# Side-chain replacements in a minibinder against a sigma-70 region 4 protein

The target was an RNA polymerase sigma-70 region 4 domain-containing protein from Staphylococcaceae.

Target sequence: MNYATETYSTEKIMDLINSYPYYISRLKELDAQYKSEVGGGATSQYGIDAAMPKAQGGNSDPVHNDTIRRMKMDKELNRLQAKVRYIQNRWDRITDERTALVFNLRLNGMTYQSIAKEVGISPQRAHSIMNEVCETLQD

Starting minibinder sequence: SMNMTPEELRAELRRLRARHARMVAAPEPPTHEQFAEFFRDLFRLLQAAKARGNEEVLALVGELMPAFWRLFPRPEQ

Folding the sequences together gives this model.
Amino acid sequence: MNYATETYSTEKIMDLINSYPYYISRLKELDAQYKSEVGGGATSQYGIDAAMPKAQGGNSDPVHNDTIRRMKMDKELNRLQAKVRYIQNRWDRITDERTALVFNLRLNGMTYQSIAKEVGISPQRAHSIMNEVCETLQD
Amino acid sequence: SMNMTPEELRAELRRLRARHARMVAAPEPPTHEQFAEFFRDLFRLLQAAKARGNEEVLALVGELMPAFWRLFPRPEQ
Repeated sequence: MNYATETYSTEKIMDLINSYPYYISRLKELDAQYKSEVGGGATSQYGIDAAMPKAQGGNSDPVHNDTIRRMKMDKELNRLQAKVRYIQNRWDRITDERTALVFNLRLNGMTYQSIAKEVGISPQRAHSIMNEVCETLQD
Repeated sequence: SMNMTPEELRAELRRLRARHARMVAAPEPPTHEQFAEFFRDLFRLLQAAKARGNEEVLALVGELMPAFWRLFPRPEQ
């Protein structure tokens, strides 16, 4: 039994939901940047060390600099993935179809006015539903 | 109809997986209406599989749901 797990306020959970499209877009950018840099500039774990046994001095240590850059990218990826996973791991707590639909549309970046039109409710009702979602996703 | 058979559940899952694959492969992001329609169908499949206790379909829907959440929505203008 673990009571030491940090919990988010409903306000923080709302921030995660509101930023979810940004997290997904940023993850896509980082993935594309990683593939471009690995495919175009540095080989896999075998090629970097083997291809550059004696880097030049000054800012000419590309093996070390490339390793540091990849570590920073991995850290940012992990942070973004943890935020996304918080939401994705808890989606099944929502069992009401209308609530689940409003939640999903919000995660896809729809405004409350657009959600209201799509779902057939008022924008105020959609916002109220999202407040209830945040309470449901809280640990 | 009122109850989906195990074969009907699998057929619907295949249809949703194919539709998801087309949305991922498309040159433009899906519209918000396309997201909503797909989600309604997926959620209803989940509920139908739960009602029948079909663990195979439940597990496959559980794999598809995270993949759906990774779609990049079309920005509102």

All structures and outcomes described here were predicted by computation, and none was measured experimentally.

## Round 1: R40->L

For binding to the target, R40->L was predicted to be inconsequential. On the binder's helix 2, R40 had only grazed target E97, L101 and E118. Leucine packed against target L101, a natural hydrophobic pairing, but binder A36 lost its contact with target E118. The two effects may have offset each other, and the starting design remained the parent sequence.

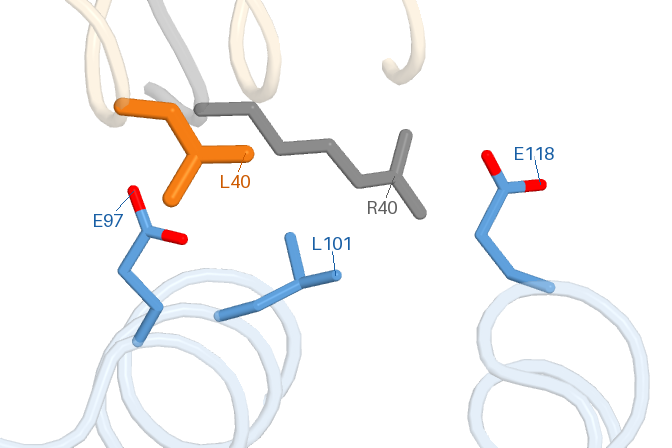
R40->L beside target E97, L101 and E118, with the old side chain in gray, the new one in orange and target residues in blue. Only one of the repeated predictions is pictured each time, with dashes for its possible hydrogen bonds; the text follows the consensus of the predictions, so the two can differ.

## Round 2: H32->S and R40->Y

Placed in the parent sequence, H32->S and R40->Y seemed unfavorable to predicted binding. Binder H32, on helix 2, had rested against target M110, and serine may have been too short to do the same. The variant could not be positioned reliably, however, so neither new side chain could be assessed. The pair was dropped.

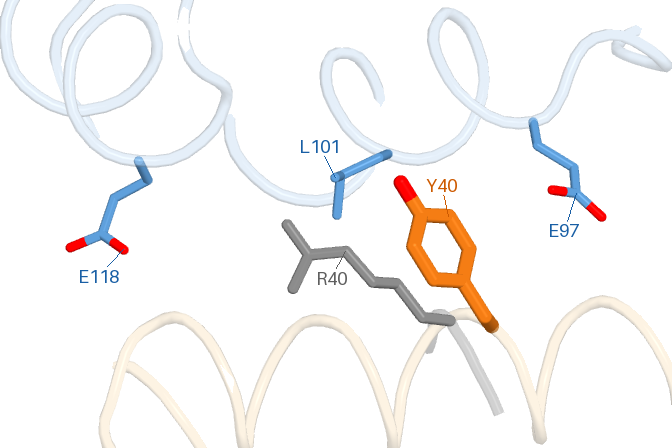
R40->Y with target E97, L101 and E118.

## Round 3: F43->L and P73->V

For the variant with F43->L and P73->V, the computed verdict was an impaired binder. F43 on the binder's helix 2 had lain against target T95, E97 and A100, while P73, in the loop after helix 3, had met target N108. No dependable model of the new complex emerged. Losing either the aromatic surface or proline's backbone restraint could have mattered, and the parent sequence was kept.

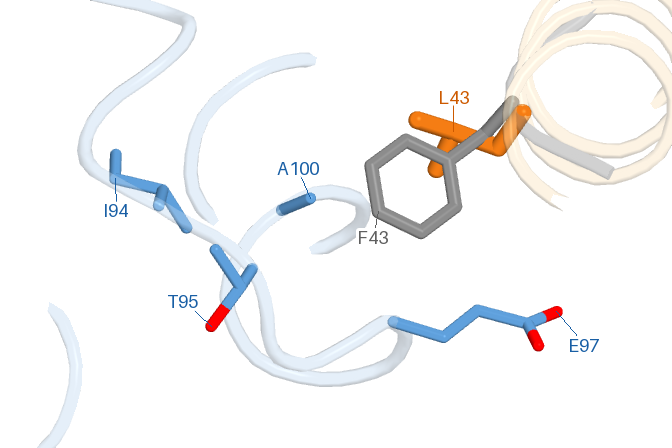
F43->L, with the variant laid onto the earlier design's pose, near target I94, T95, E97 and A100.

## Round 4: L46->F and R70->E

With L46->F and R70->E, the binder was predicted to hold the target far more tightly. On helix 2, binder L46 had touched target W91; phenylalanine kept that contact and extended to target D92. On helix 3, binder R70 had only brushed target I24, whereas glutamate lay against target K28. Binder F43 also gained a contact with target D96.

A larger aromatic face plausibly suited the tryptophan, and reversing the charge plausibly suited the lysine, although their contributions could not be separated. This variant became the parent sequence.

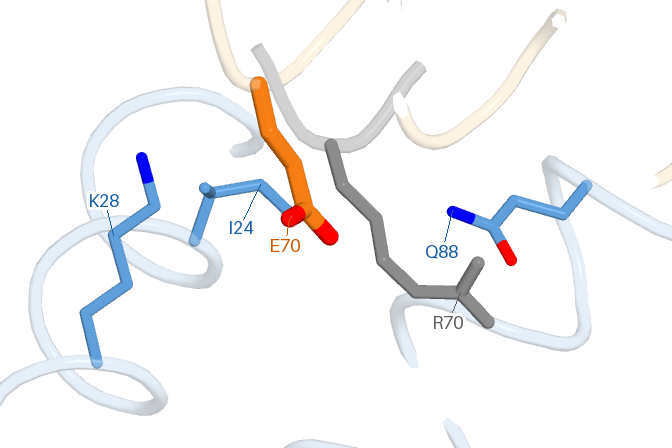
R70->E with target I24, K28 and Q88.

## Round 5: F43->S

Incorporating F43->S was expected to reduce affinity sharply. The binder's phenylalanine had covered target T95, D96, E97 and A100, where a loop runs into a helix, and with serine the binder had no well-defined placement. Because this replacement stood alone, the loss belonged to position 43. A small polar group probably could not supply the ring's broad packing surface, and F43 was retained.

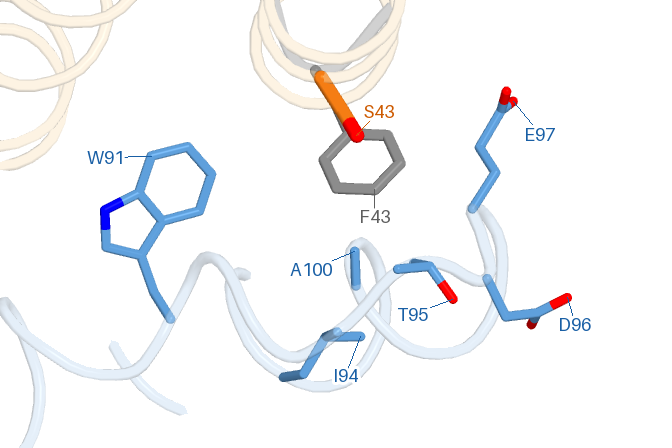
F43->S, with the variant laid onto the earlier design's pose, near target W91, I94, T95, D96, E97 and A100.

## Round 6: E33->F and E70->D

Against the parent sequence, the predicted binding outcome for E33->F and E70->D was a large loss. Binder position 33, on helix 2, skimmed target E118 both before and after. At binder position 70, packing against target K28 gave way to a backbone hydrogen bond with it, and binder F43 lost target D96.

Phenylalanine at 33 may have added hydrophobic surface with little to bury it, but these modest contact changes did not explain so large a decline. The variant was set aside.

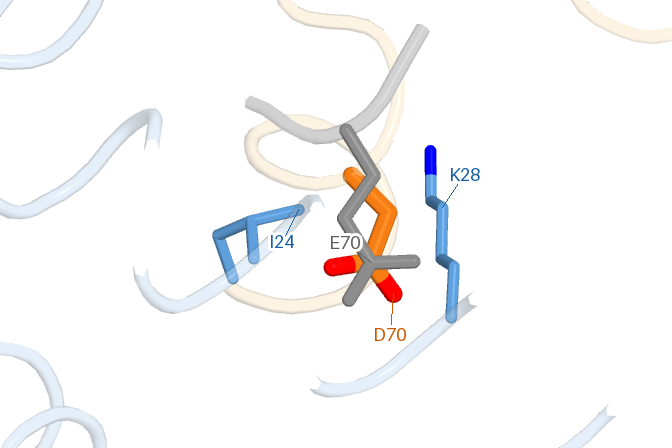
E70->D with target I24 and K28.

## Round 7: F39->D and P75->I

For modelled binding, F39->D with P75->I was very harmful. Binder F39, on helix 2, had sat against target A100, L101 and N104, while P75 in the binder's terminal loop had no lasting partner. Placing a charge beside alanine and leucine may have been costly, but there was no trustworthy structure to confirm this or to exclude an effect of the loop. Neither replacement was kept.

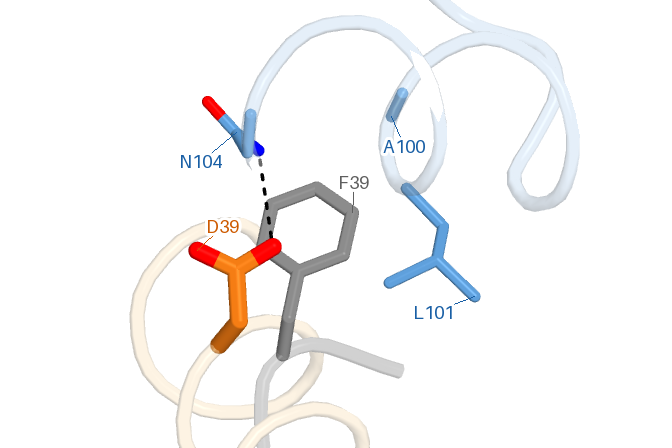
F39->D with target A100, L101 and N104.

## Round 8: F43->I and R74->K

In the parent sequence, F43->I and R74->K appeared strongly unfavorable to predicted binding. Binder R74, a loop residue, had made no consistent target contact, and lysine preserved its charge. Suspicion therefore fell on the branched isoleucine, which probably could not reproduce the flat ring's fit over target T95, D96, E97 and A100. The variant's binding geometry remained uncertain, and the parent sequence stood.

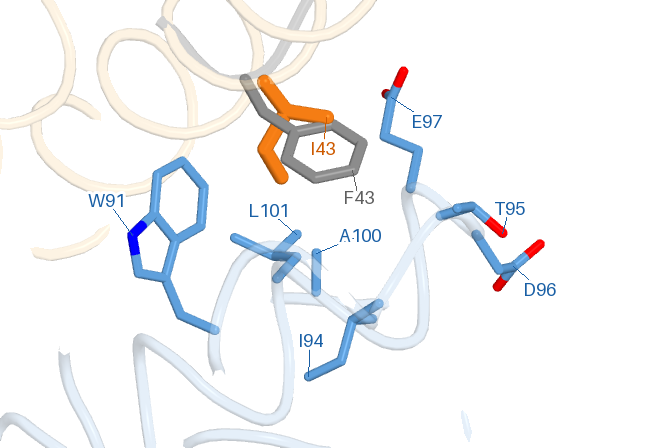
F43->I, with the variant laid onto the earlier design's pose, among target residues including T95, D96, E97 and A100.

## Round 9: F39->M and R40->H

The predicted verdict on F39->M with R40->H was a severely impaired binder. These neighbors on the binder's helix 2 had both touched target L101, with F39 also reaching target A100 and N104. Altering both may have disturbed that shared patch, although the new contacts could not be established. The pair was not carried forward.

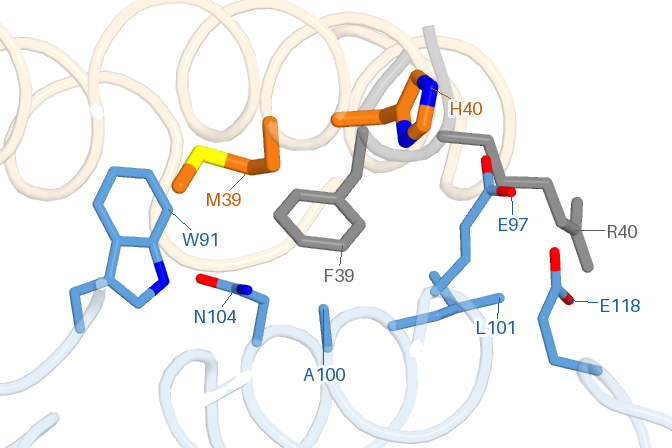
F39->M and R40->H with target W91, E97, A100, L101, N104 and E118.

## Round 10: H32->W and W69->L

With H32->W and W69->L, the modelled binder appeared to bind far less tightly. W69 on its helix 3 had nestled among target Y20, Q88, W91, N104 and L107 and hydrogen-bonded to N104. Leucine, smaller and lacking the indole NH, merely grazed target N108.

Tryptophan at binder position 32 kept target M110 and added L105 and E118. However, the binder shifted, separating its F35 from target N108 and its A36 from target E118. The likeliest reading was that extra contact at 32 could not make up for losing an anchor at 69. The parent sequence was unchanged.

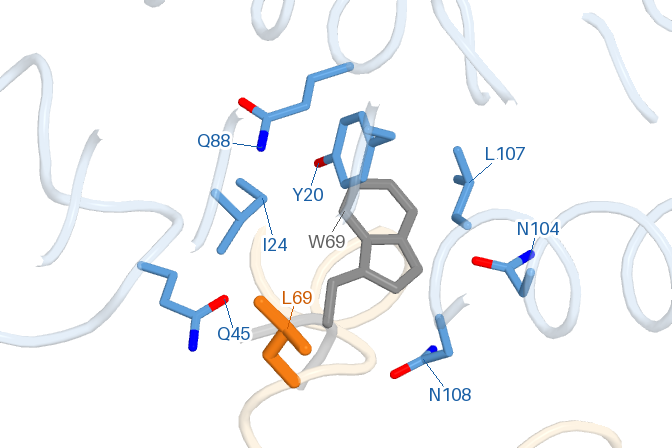
W69->L among target residues including Y20, Q88, N104, L107 and N108.

## Round 11: K50->D and M65->Y

Introducing K50->D and M65->Y was predicted to lower affinity greatly. Binder K50, on helix 2, had lightly touched target D92, and binder M65, on helix 3, had leaned on target W91. Aspartate could have repelled D92, or a rigid tyrosine could have crowded W91. Without a credible model of the complex the question stayed open, and both replacements were discarded.

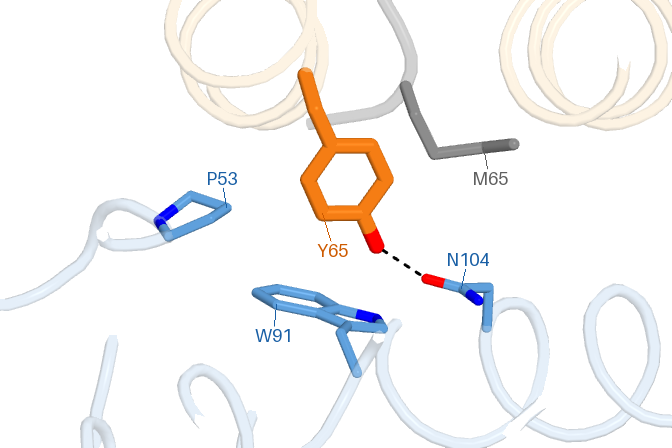
M65->Y with target P53, W91 and N104.

## Round 12: F43->V and P75->V

Relative to the parent sequence, the computed binding outcome for F43->V and P75->V was a heavy loss. Binder P75 had lacked a stable target contact, whereas F43 had spanned target T95, D96, E97 and A100. The variant found no convincing position and was dropped. Although the loop replacement could have contributed, the result agreed with those for leucine, serine and isoleucine in suggesting that position 43 needed a broad side chain.

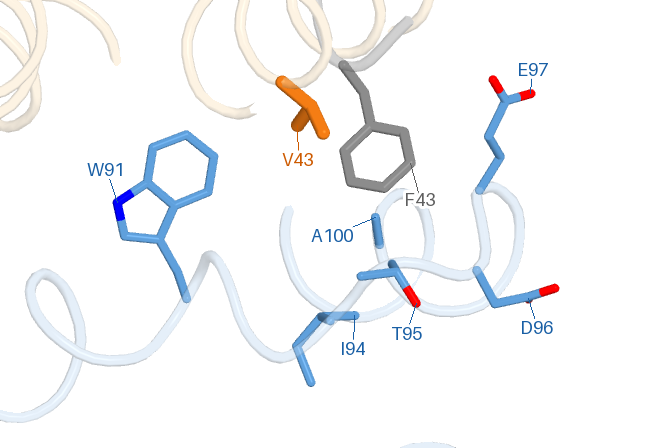
F43->V with target W91, I94, T95, D96, E97 and A100.

## Round 13: A36->V and F39->Y

For binding to the target, A36->V with F39->Y was predicted to be highly damaging. On helix 2, binder A36 had touched target E118, and F39, a turn away, had met target A100, L101 and N104. Both replacements added bulk to the same helical face, so crowding was a reasonable inference, though the new arrangement was too uncertain to show it. The parent sequence was retained.

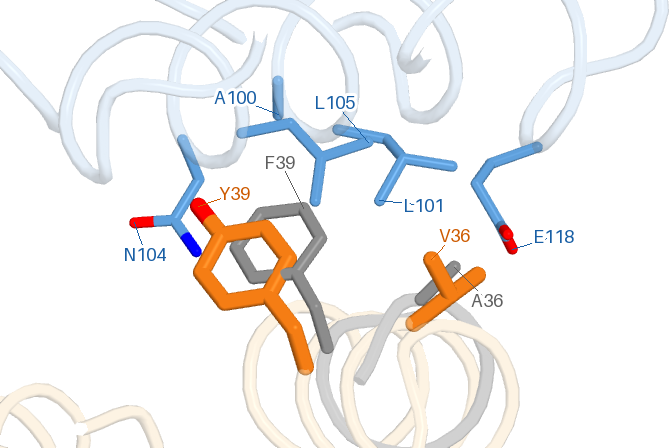
F39->Y and A36->V with target A100, L101, N104, L105 and E118.

## Round 14: F35->L and E70->D

When placed in the parent sequence, F35->L and E70->D seemed strongly favorable to predicted binding. Binder F35, on helix 2, had pressed against target L105 and N108, whereas leucine only skimmed these and M110. Binder D70 formed a salt bridge with target K28, where glutamate had simply packed. Binder V61 gained target W91, binder W69 gained target F103, and binder F39 exchanged target A100 and L101 for N108.

E70->D had also been part of the much poorer variant in round 6, so its accompanying replacement evidently mattered. A smaller residue at 35 may have let helix 3 settle more closely against the target. The pair entered the parent sequence together.

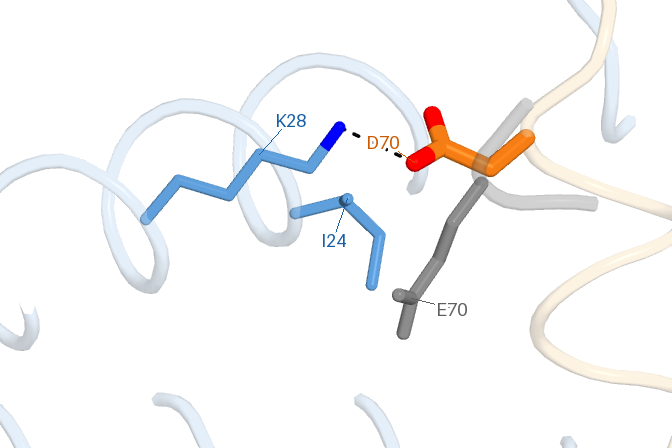
E70->D beside target I24 and K28.

## Round 15: E76->A

For the E76->A variant, the predicted verdict was a weaker binder. E76, in the binder's terminal loop, had made only glancing contact with target T111, and alanine found no steady partner. So faint a contact hardly explained the decline, though the lost charge or hydrogen-bonding capacity may have played a part. E76 was kept.

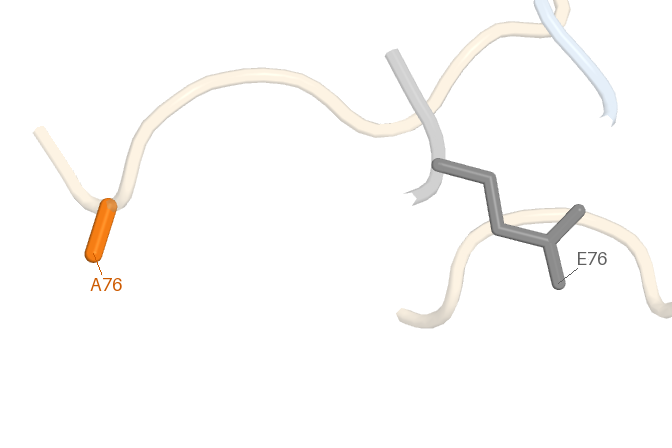
E76->A, with the old binder laid onto the new pose and no target residue close enough to be drawn.

## Round 16: F39->S

With F39->S, the binder was predicted to bind the target more tightly. In this parent sequence, F39 had faced target N104 and N108, both polar amides. Serine hydrogen-bonded to N104 instead. Binder L35 now packed against target N108, and binder F43 gained target W91 and I94 while losing D96. The salt bridge from binder D70 to target K28 disappeared.

A small, neutral hydroxyl probably suited the asparagine and left neighbors room to settle. The aspartate, methionine and tyrosine tried here earlier were charged or larger, but each had also come with a second replacement in a different parent sequence. S39 was carried forward.

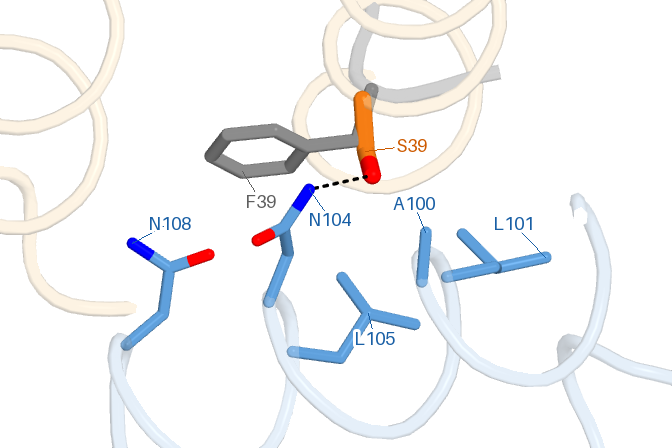
F39->S with target A100, L101, N104, L105 and N108.

## Round 17: L35->V and F72->D

Incorporating L35->V and F72->D was expected to leave affinity about the same. Binder position 35 traded target N108 for L105. In the binder's loop, F72 had covered target P21 and I24, whereas aspartate only brushed target N108. Binder P73 gained target N108, and binder D70 lost target I24. The new contacts may have balanced the lost hydrophobic packing, and the parent sequence stayed in place.

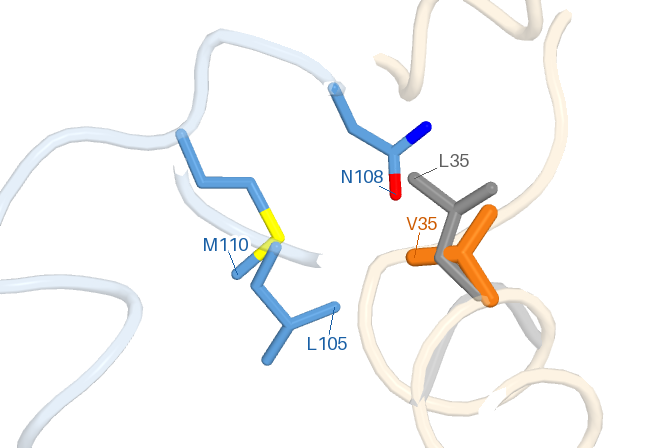
L35->V with target L105, N108 and M110.

## What the predictions favored for this target

The best design came from round 16. It carried F35->L, F39->S, L46->F and R70->D (by way of glutamate), and its predicted binding ranked far above that of the starting design.

Final sequence: SMNMTPEELRAELRRLRARHARMVAAPEPPTHEQLAEFSRDLFRLFQAAKARGNEEVLALVGELMPAFWDLFPRPEQ

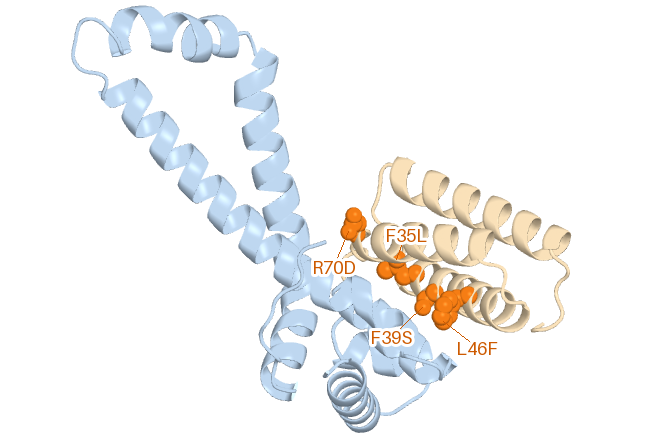
The whole final complex, with the target in pale blue, the binder in pale orange and side chains that differ from the start as orange spheres.

The predictions favored two aromatic anchors. In the confidently modelled final interface, binder F43 lay against target W91, I94, T95, E97 and A100. Binder W69 sat among target Y20, I87, Q88, W91, F103, N104 and L107 and hydrogen-bonded to N104. Hydrophobic binder residues F46, V61 and M65 completed the cluster around target W91.

Polar partners accompanied this packing. Binder S39 hydrogen-bonded to target N104, binder R44 paired with target E97, and binder E76 hydrogen-bonded to target S114, while binder F68, W69 and L71 made backbone hydrogen bonds with target N108. The best-ranked binders combined a small, neutral polar residue at 39 with a modest aliphatic residue at 35 and an acidic one at 70, although a salt bridge to target K28 was not essential.

The predictions argued against shrinking binder F43 or trimming E76 to alanine. On the less direct evidence of paired replacements, they also disfavored losing W69, adding bulk at binder positions 36 and 39 together, and combining aspartate at 50 with tyrosine at 65.